The target is a Vibrionaceae phage tail assembly chaperone-like domain-containing protein: MMEQNFNYGRPESEIIRDIEWESIRTQRDARLKATDFVIIQSQETGQIIPEKWKIYRQSLRDIPQTYDNPDDIVWPTKPTI

The starting design is a 78-residue minibinder: DDLFDELERIIRRLPPGEKKRRAEKYLRIIKIFDKLIRTVAEIIEEFGGEDEELKERLKALIEEEEAMIKEAIEEIKQ

Folding the sequences together gives this model.
């Protein structure tokens, strides 16, 4: 994914930003995957997904749109069961 | 990792000049990537440590870092 950043003479700050966002997206995906059980349980039982889980998952998905600078990211707190 | 240490040793031995400055730029980028890889590893272990897809993504990041280090070493040798 990032191999071409060195070969095209891109500014150091641009290369670093791309690496930081790839890291952020991977961390977000790990957090989302940890909540997939809530979605599966809702599908199997027919029960409504609690609002706290919907808010949490949406906050995670919105991180790339909410923050311009990865250093400013405040990760939402995972709900308790 | 052995490749990371090798790169640092090679750069340290370079005489002052453009080659050394360029190599130090690559090293700064690689250091940032290494720190981010360690953070990703910690988060995967905390949240998704049993997930094979996440483990494969981590492995791919580590391999990319190794490729960057090898490329930097080859650039220095030229």

The binder's second and third helices lie against a target helix running from E12 through A34, and against the loop holding M2 and F6. The site mixes nonpolar residues such as I16 and I19 with polar S23, T26 and Q27. All structures and binding outcomes here are computed predictions, not measurements.

Each mutant is built from and compared with the template, the best design so far. Replacements are always in the binder, and the residues they touch are the target's.

Binder I32 touches target I16, V40 grazes T26, D51 grazes K33 and E64 meets M2. Is a colleague right that I32V, V40I, D51S and E64D together weaken binding?

No, predicted binding is comparable, and the template stays. V32 and S51 keep the old contacts, while I40 settles against T26 and D64 loses M2, perhaps an even trade.

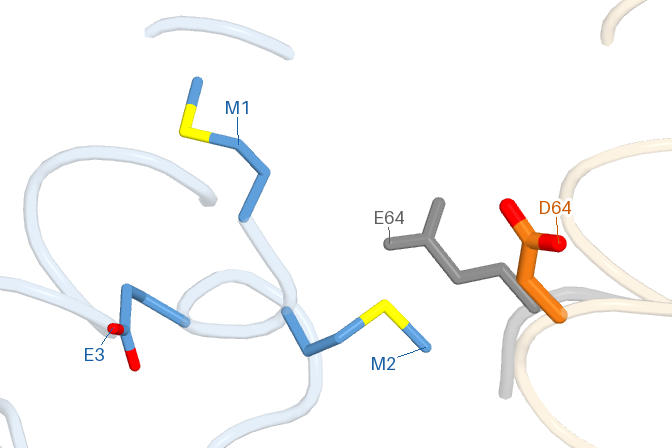
E64D near target M1, M2 and E3, with the old side chain gray, the new orange and target residues blue. Only one of the repeated predictions is pictured each time, with dashes for its possible hydrogen bonds; the text follows the consensus of the predictions, so the two can differ.

Binder F33, on helix 2, rests against target I19. Tighter or looser after F33Y?

Far tighter, by prediction, and this becomes the template. The binder shifts: Y33 meets M2, I29 reaches I19, I32 reaches E20 and L36 gains T26. The added hydroxyl may favor this new seating, though no hydrogen bond from it appears.

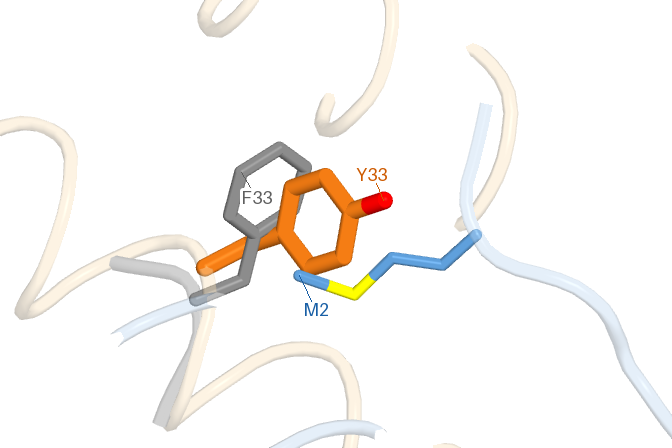
F33Y beside target M2, with the old binder laid onto the new pose.

Binder T39 touches target Q27, I43 covers A30 and R31, D51 forms a salt bridge with K33, and E64 meets M1. Keep or cut T39S, I43H, D51E and E64Y?

Cut; predicted binding worsens greatly. S39 and H43 hydrogen-bond to Q27, and Y64 to the backbone of N5 and F6. Possibly these cannot repay the lost salt bridge and the shift that pulls binder I29 and I32 off I19.

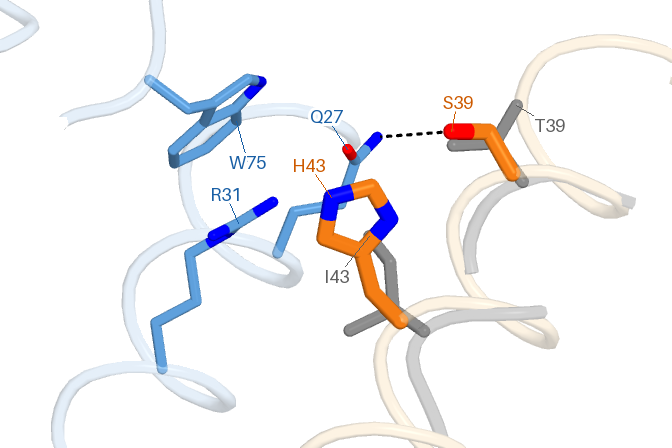
I43H and T39S near target Q27, R31 and W75.

Binder L61, on helix 3, has no lasting target contact. Would L61Y loosen the grip?

Yes, the modelled grip loosens, so leucine stays. Y61 reaches T26, but binder L36 loses S23 and F47 loses T35, suggesting that the ring disturbs this template's fit.

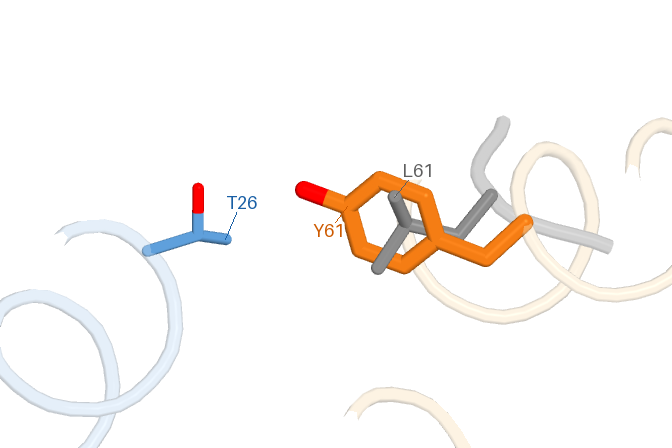
L61Y beside target T26.

Binder I32 touches target I19 and E20, L36 spans S23, T26 and Q27, and I76 has no regular partner. Is it true that I32T, L36Q and I76L make a poorer binder?

Yes, computed binding weakens, and the set is dropped. The pose shifts, with T32 keeping only I19 and Q36 only S23. Reduced nonpolar packing is a plausible cause.

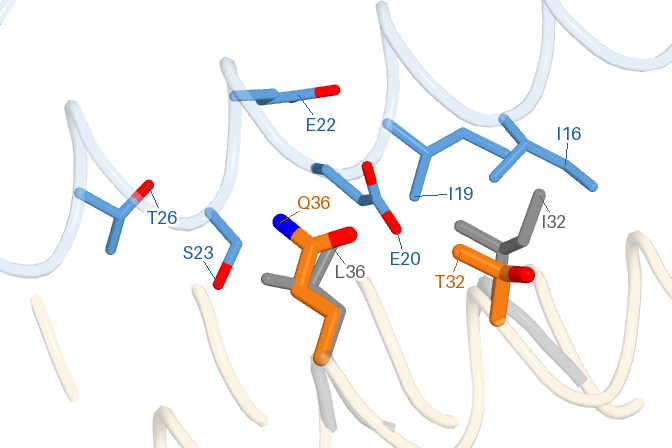
L36Q and I32T near target I19, E20, S23 and T26.

Binder K25 meets target E12, E46 meets K78, D51 pairs with K33 and R57 brushes T26. Tighter or looser after K25H, E46Q, D51Y and R57S?

Far looser in the prediction, so the template stands. No reliable bound arrangement emerges. Removing these charges may cost electrostatic attraction, but no single replacement can be blamed.

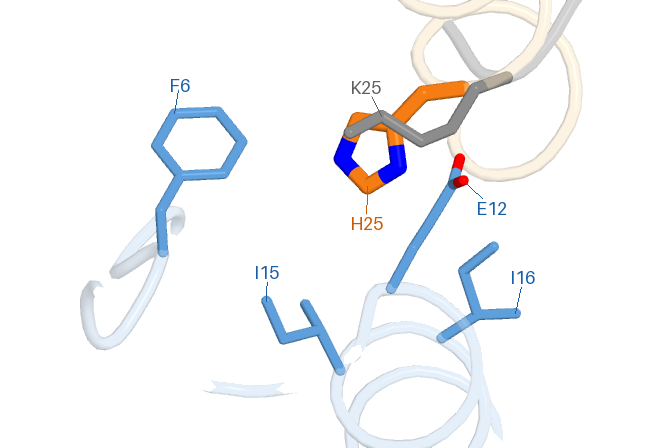
K25H near target F6, E12, I15 and I16.

Binder I43, on helix 2, lies against target A30 and R31. What is the call on I43L: keep, cut or indifferent?

Cut; predicted binding falls sharply, and the binder's placement becomes uncertain. Leucine matches isoleucine in size but branches farther from the backbone, so shape may matter here.

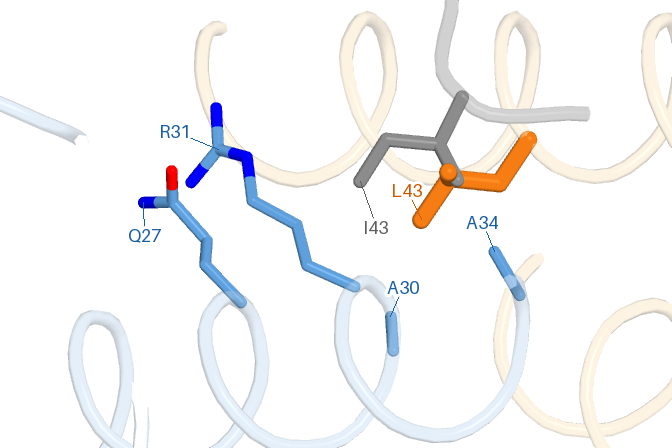
I43L near target Q27, A30, R31 and A34.

Binder K19 makes no lasting contact, L36 spans target S23, T26 and Q27, and I43 covers A30 and R31. Would K19R, L36K and I43V cost the binder grip?

Yes, a great deal by prediction, and they are discarded. With no dependable pose, the cause is unclear, though a charge at the closely packed position 36 is a suspect.

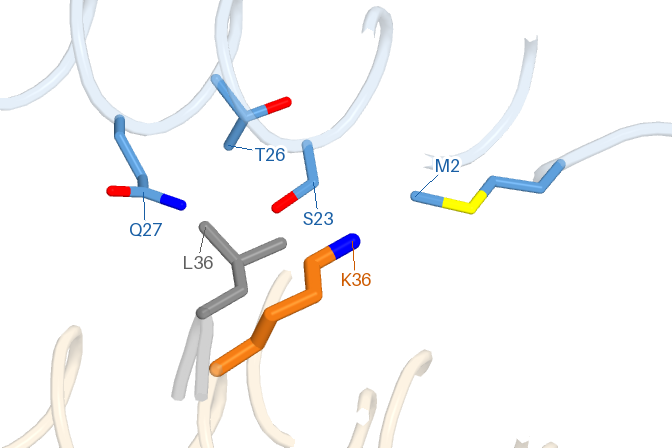
L36K laid onto the earlier pose, near target S23, T26 and Q27.

Binder L36 still sits against target S23, T26 and Q27. Is a colleague right that L36R alone weakens binding?

Yes, computed binding is far weaker, with no trustworthy pose, and the template stays. As the lysine mutant hints, a long, positive side chain seems to suit this spot badly.

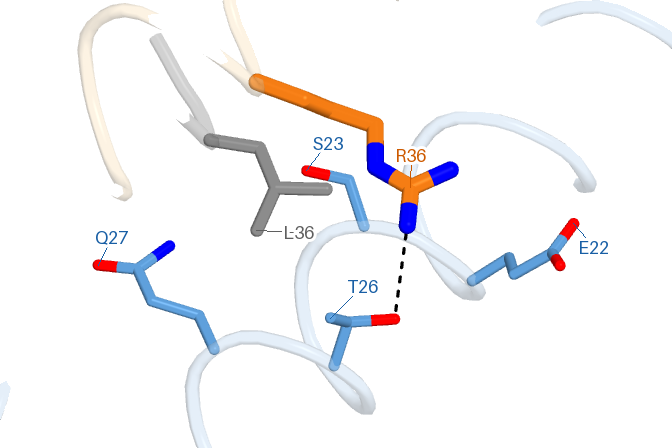
L36R near target E22, S23, T26 and Q27.

Binder Y33 meets target M2, L36 sits around T26, R57 grazes T26, and F47 touches A34, T35, F37 and K78. Tighter or looser after Y33F, L36I, F47M and R57Q?

Much looser, as modelled, so none is kept. The binder cannot be placed with confidence. Losing the broad ring of F47 may contribute, but the effects cannot be separated.

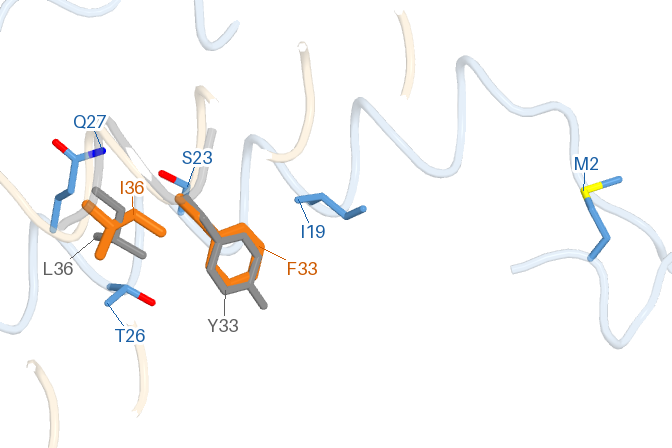
L36I and Y33F near target M2, I19, S23 and T26.

Binder Y33 touches target M2, T39 touches Q27, and I43 covers A30 and R31. Keep, cut or indifferent on Y33F, T39K and I43V?

Indifferent; predicted binding is about level, and the template stays. F33 returns to I19, V43 moves to Q27 and K39 only skims it. These contacts resemble the starting design's and do not explain why giving up tyrosine costs so little here.

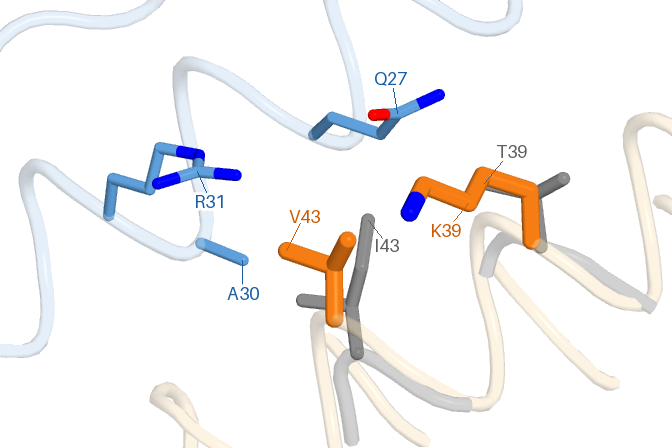
I43V and T39K near target Q27, A30 and R31.

Binder I32 meets target I19 and E20, I43 meets A30 and R31, D51 pairs with K33 and E64 touches M1. Would I32R, I43F, D51E and E64R loosen the hold?

Yes, the expected hold is far weaker, and the mutant is dropped. No credible pose remains. Added bulk at positions 32 and 43 may crowd the target helix.

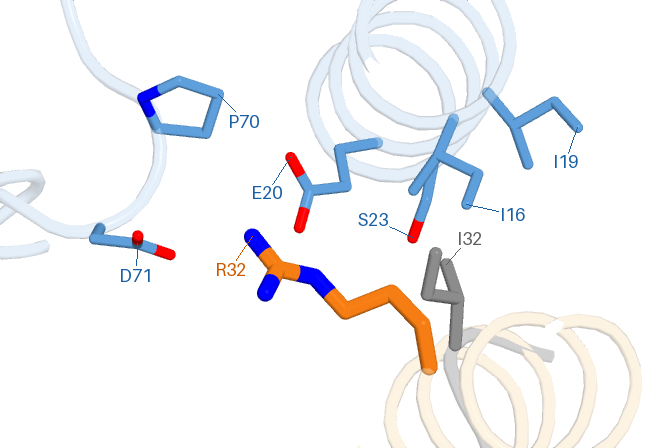
I32R laid onto the earlier pose, near target I16, I19, E20 and S23.

Binder Y26 lacks a regular partner, L36 spans target S23, T26 and Q27, I43 covers A30 and R31, and E64 meets M1. Is it true that Y26R, L36Q, I43T and E64Q make a poorer binder?

No, predicted binding strengthens, and this becomes the template. R26 meets Y8, T43 meets Q27 and Q64 meets F6, while Q36 lies across I19 and E20 and hydrogen-bonds to S23. In the shifted pose, binder K25 bonds to the backbone of Y8 and R10. L36Q also appears in a losing mutant, so its value probably depends on its companions.

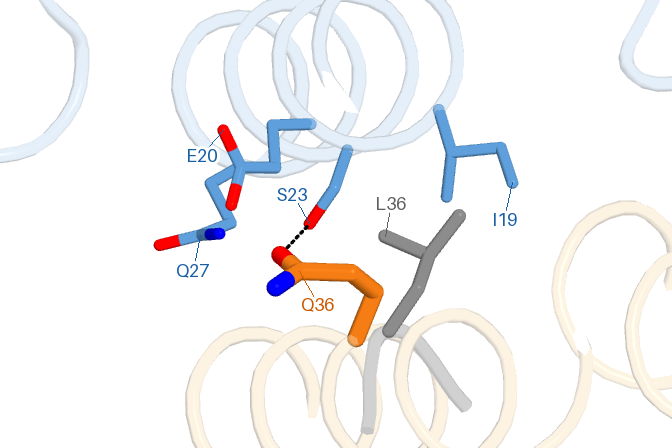
L36Q near target I19, E20, S23 and Q27.

Binder K25 holds that target backbone and touches E12, I32 meets I16, and M68 meets F6. Tighter or looser after K25L, I32F and M68K?

Far looser, by computation, so the template stands. L25 touches E12 and I16, F32 moves to E20 and S23, and K68 leaves F6. Leucine's side chain cannot donate hydrogen bonds, so release of the target loop is a likely contributor.

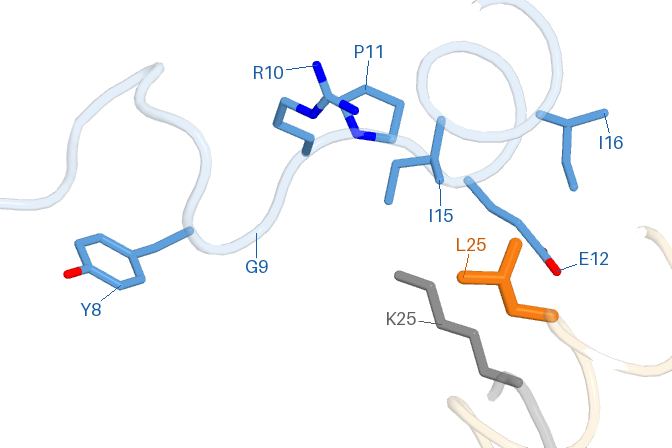
K25L near target Y8, R10, E12 and I16.

Binder I32 touches target I16, T39 grazes Q27, and L61 now meets M2. Keep or cut I32V, T39I and L61Y?

Keep; predicted binding improves, giving a new template. V32 retains I16, I39 nestles against Q27, and Y61 touches M1 and hydrogen-bonds to E22 and T26. Those bonds are absent from the earlier L61Y mutant, so this pose may suit tyrosine better, although its share of the gain is unknown.

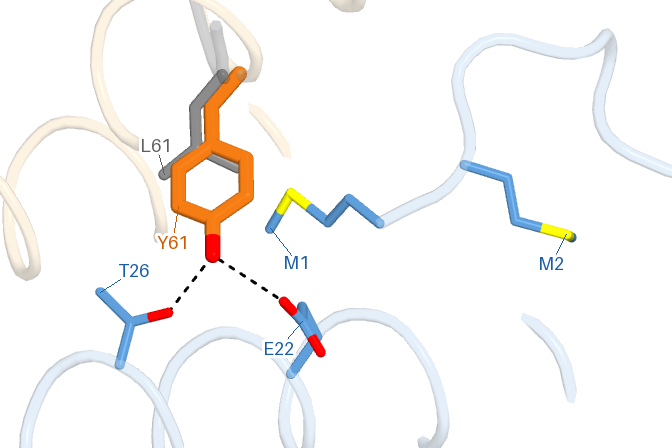
L61Y near target M1, M2, E22 and T26.

Binder L54, on helix 3, lies against target A30 and K33. Would L54G loosen the grip?

Yes, the modelled grip weakens, and leucine stays. G54 scarcely reaches A30, and the binder shifts, its R26 and I29 leaving Y8. Glycine removes packing surface and may also destabilize the helix.

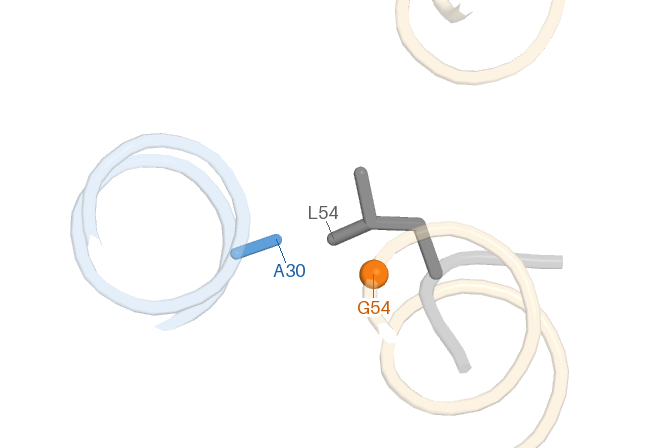
L54G beside target A30, with the old binder laid onto the new pose.

Binder I29 touches target Y8, E12 and I15, Y33 touches F6 and I19, E53 pairs with K33, and Y61 bonds to E22 and T26. Is a colleague right that I29N, Y33G, E53L and Y61H weaken binding?

Yes, predicted binding drops, and the template stays. N29 meets I16, G33 only grazes I19, L53 loses the salt bridge, and H61 keeps the bond to T26 but not to E22. Lost packing and polar pairing probably both contribute.

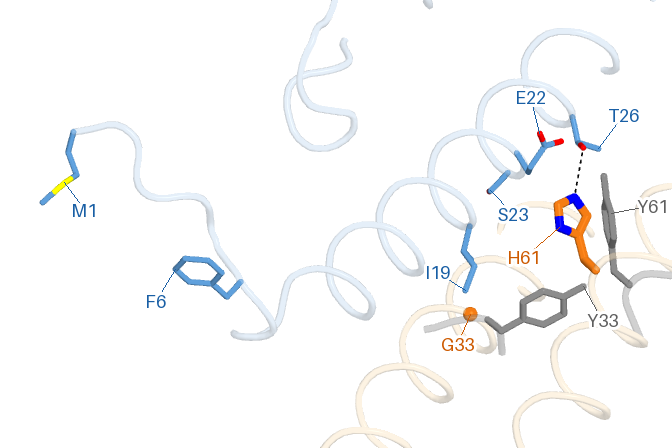
Y61H and Y33G near target F6, I19, E22 and T26.

The best design carries Y26R, I32V, F33Y, L36Q, T39I, I43T, L61Y and E64Q. It is predicted to bind far better than the start, with a confidently modelled interface.

Its sequence is: DDLFDELERIIRRLPPGEKKRRAEKRLRIIKVYDKQIRIVAETIEEFGGEDEELKERLKAYIEQEEAMIKEAIEEIKQ

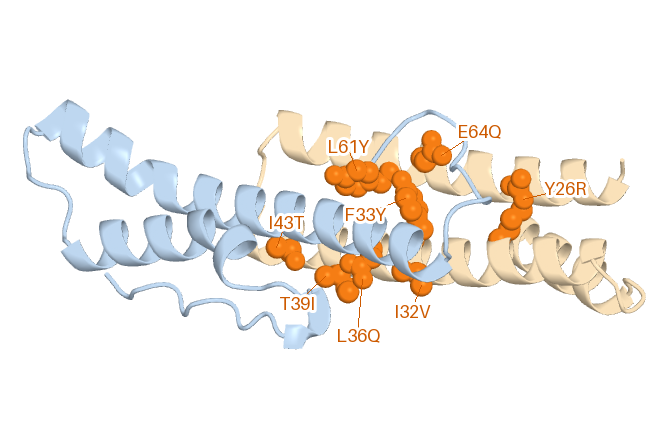
The final complex, with the target pale blue, the binder pale orange and side chains that differ from the start as orange spheres.

Near the target's N-terminal loop, the predictions favor a hydrogen-bond donor at binder position 25 and packing from R26, I29, V32 and M68, with R28 opposite target E12. They favor tyrosine at 33, the only replacement that helps on its own, though phenylalanine matches it in one combination.

Along the target helix, they favor Q36 and Y61 as hydrogen-bond partners for S23, E22 and T26, each in company with other replacements. Binder I39, F47 and L54 supply nonpolar packing, acidic D51 and E53 face target K33, and position 43 appears to prefer branching next to the backbone, as in threonine or isoleucine.

The predictions argue directly against arginine at 36, leucine at 43 and glycine at 54, and less directly against bulky residues at 32 or 43. They also warn that a new contact can accompany weaker predicted binding when the fit changes elsewhere.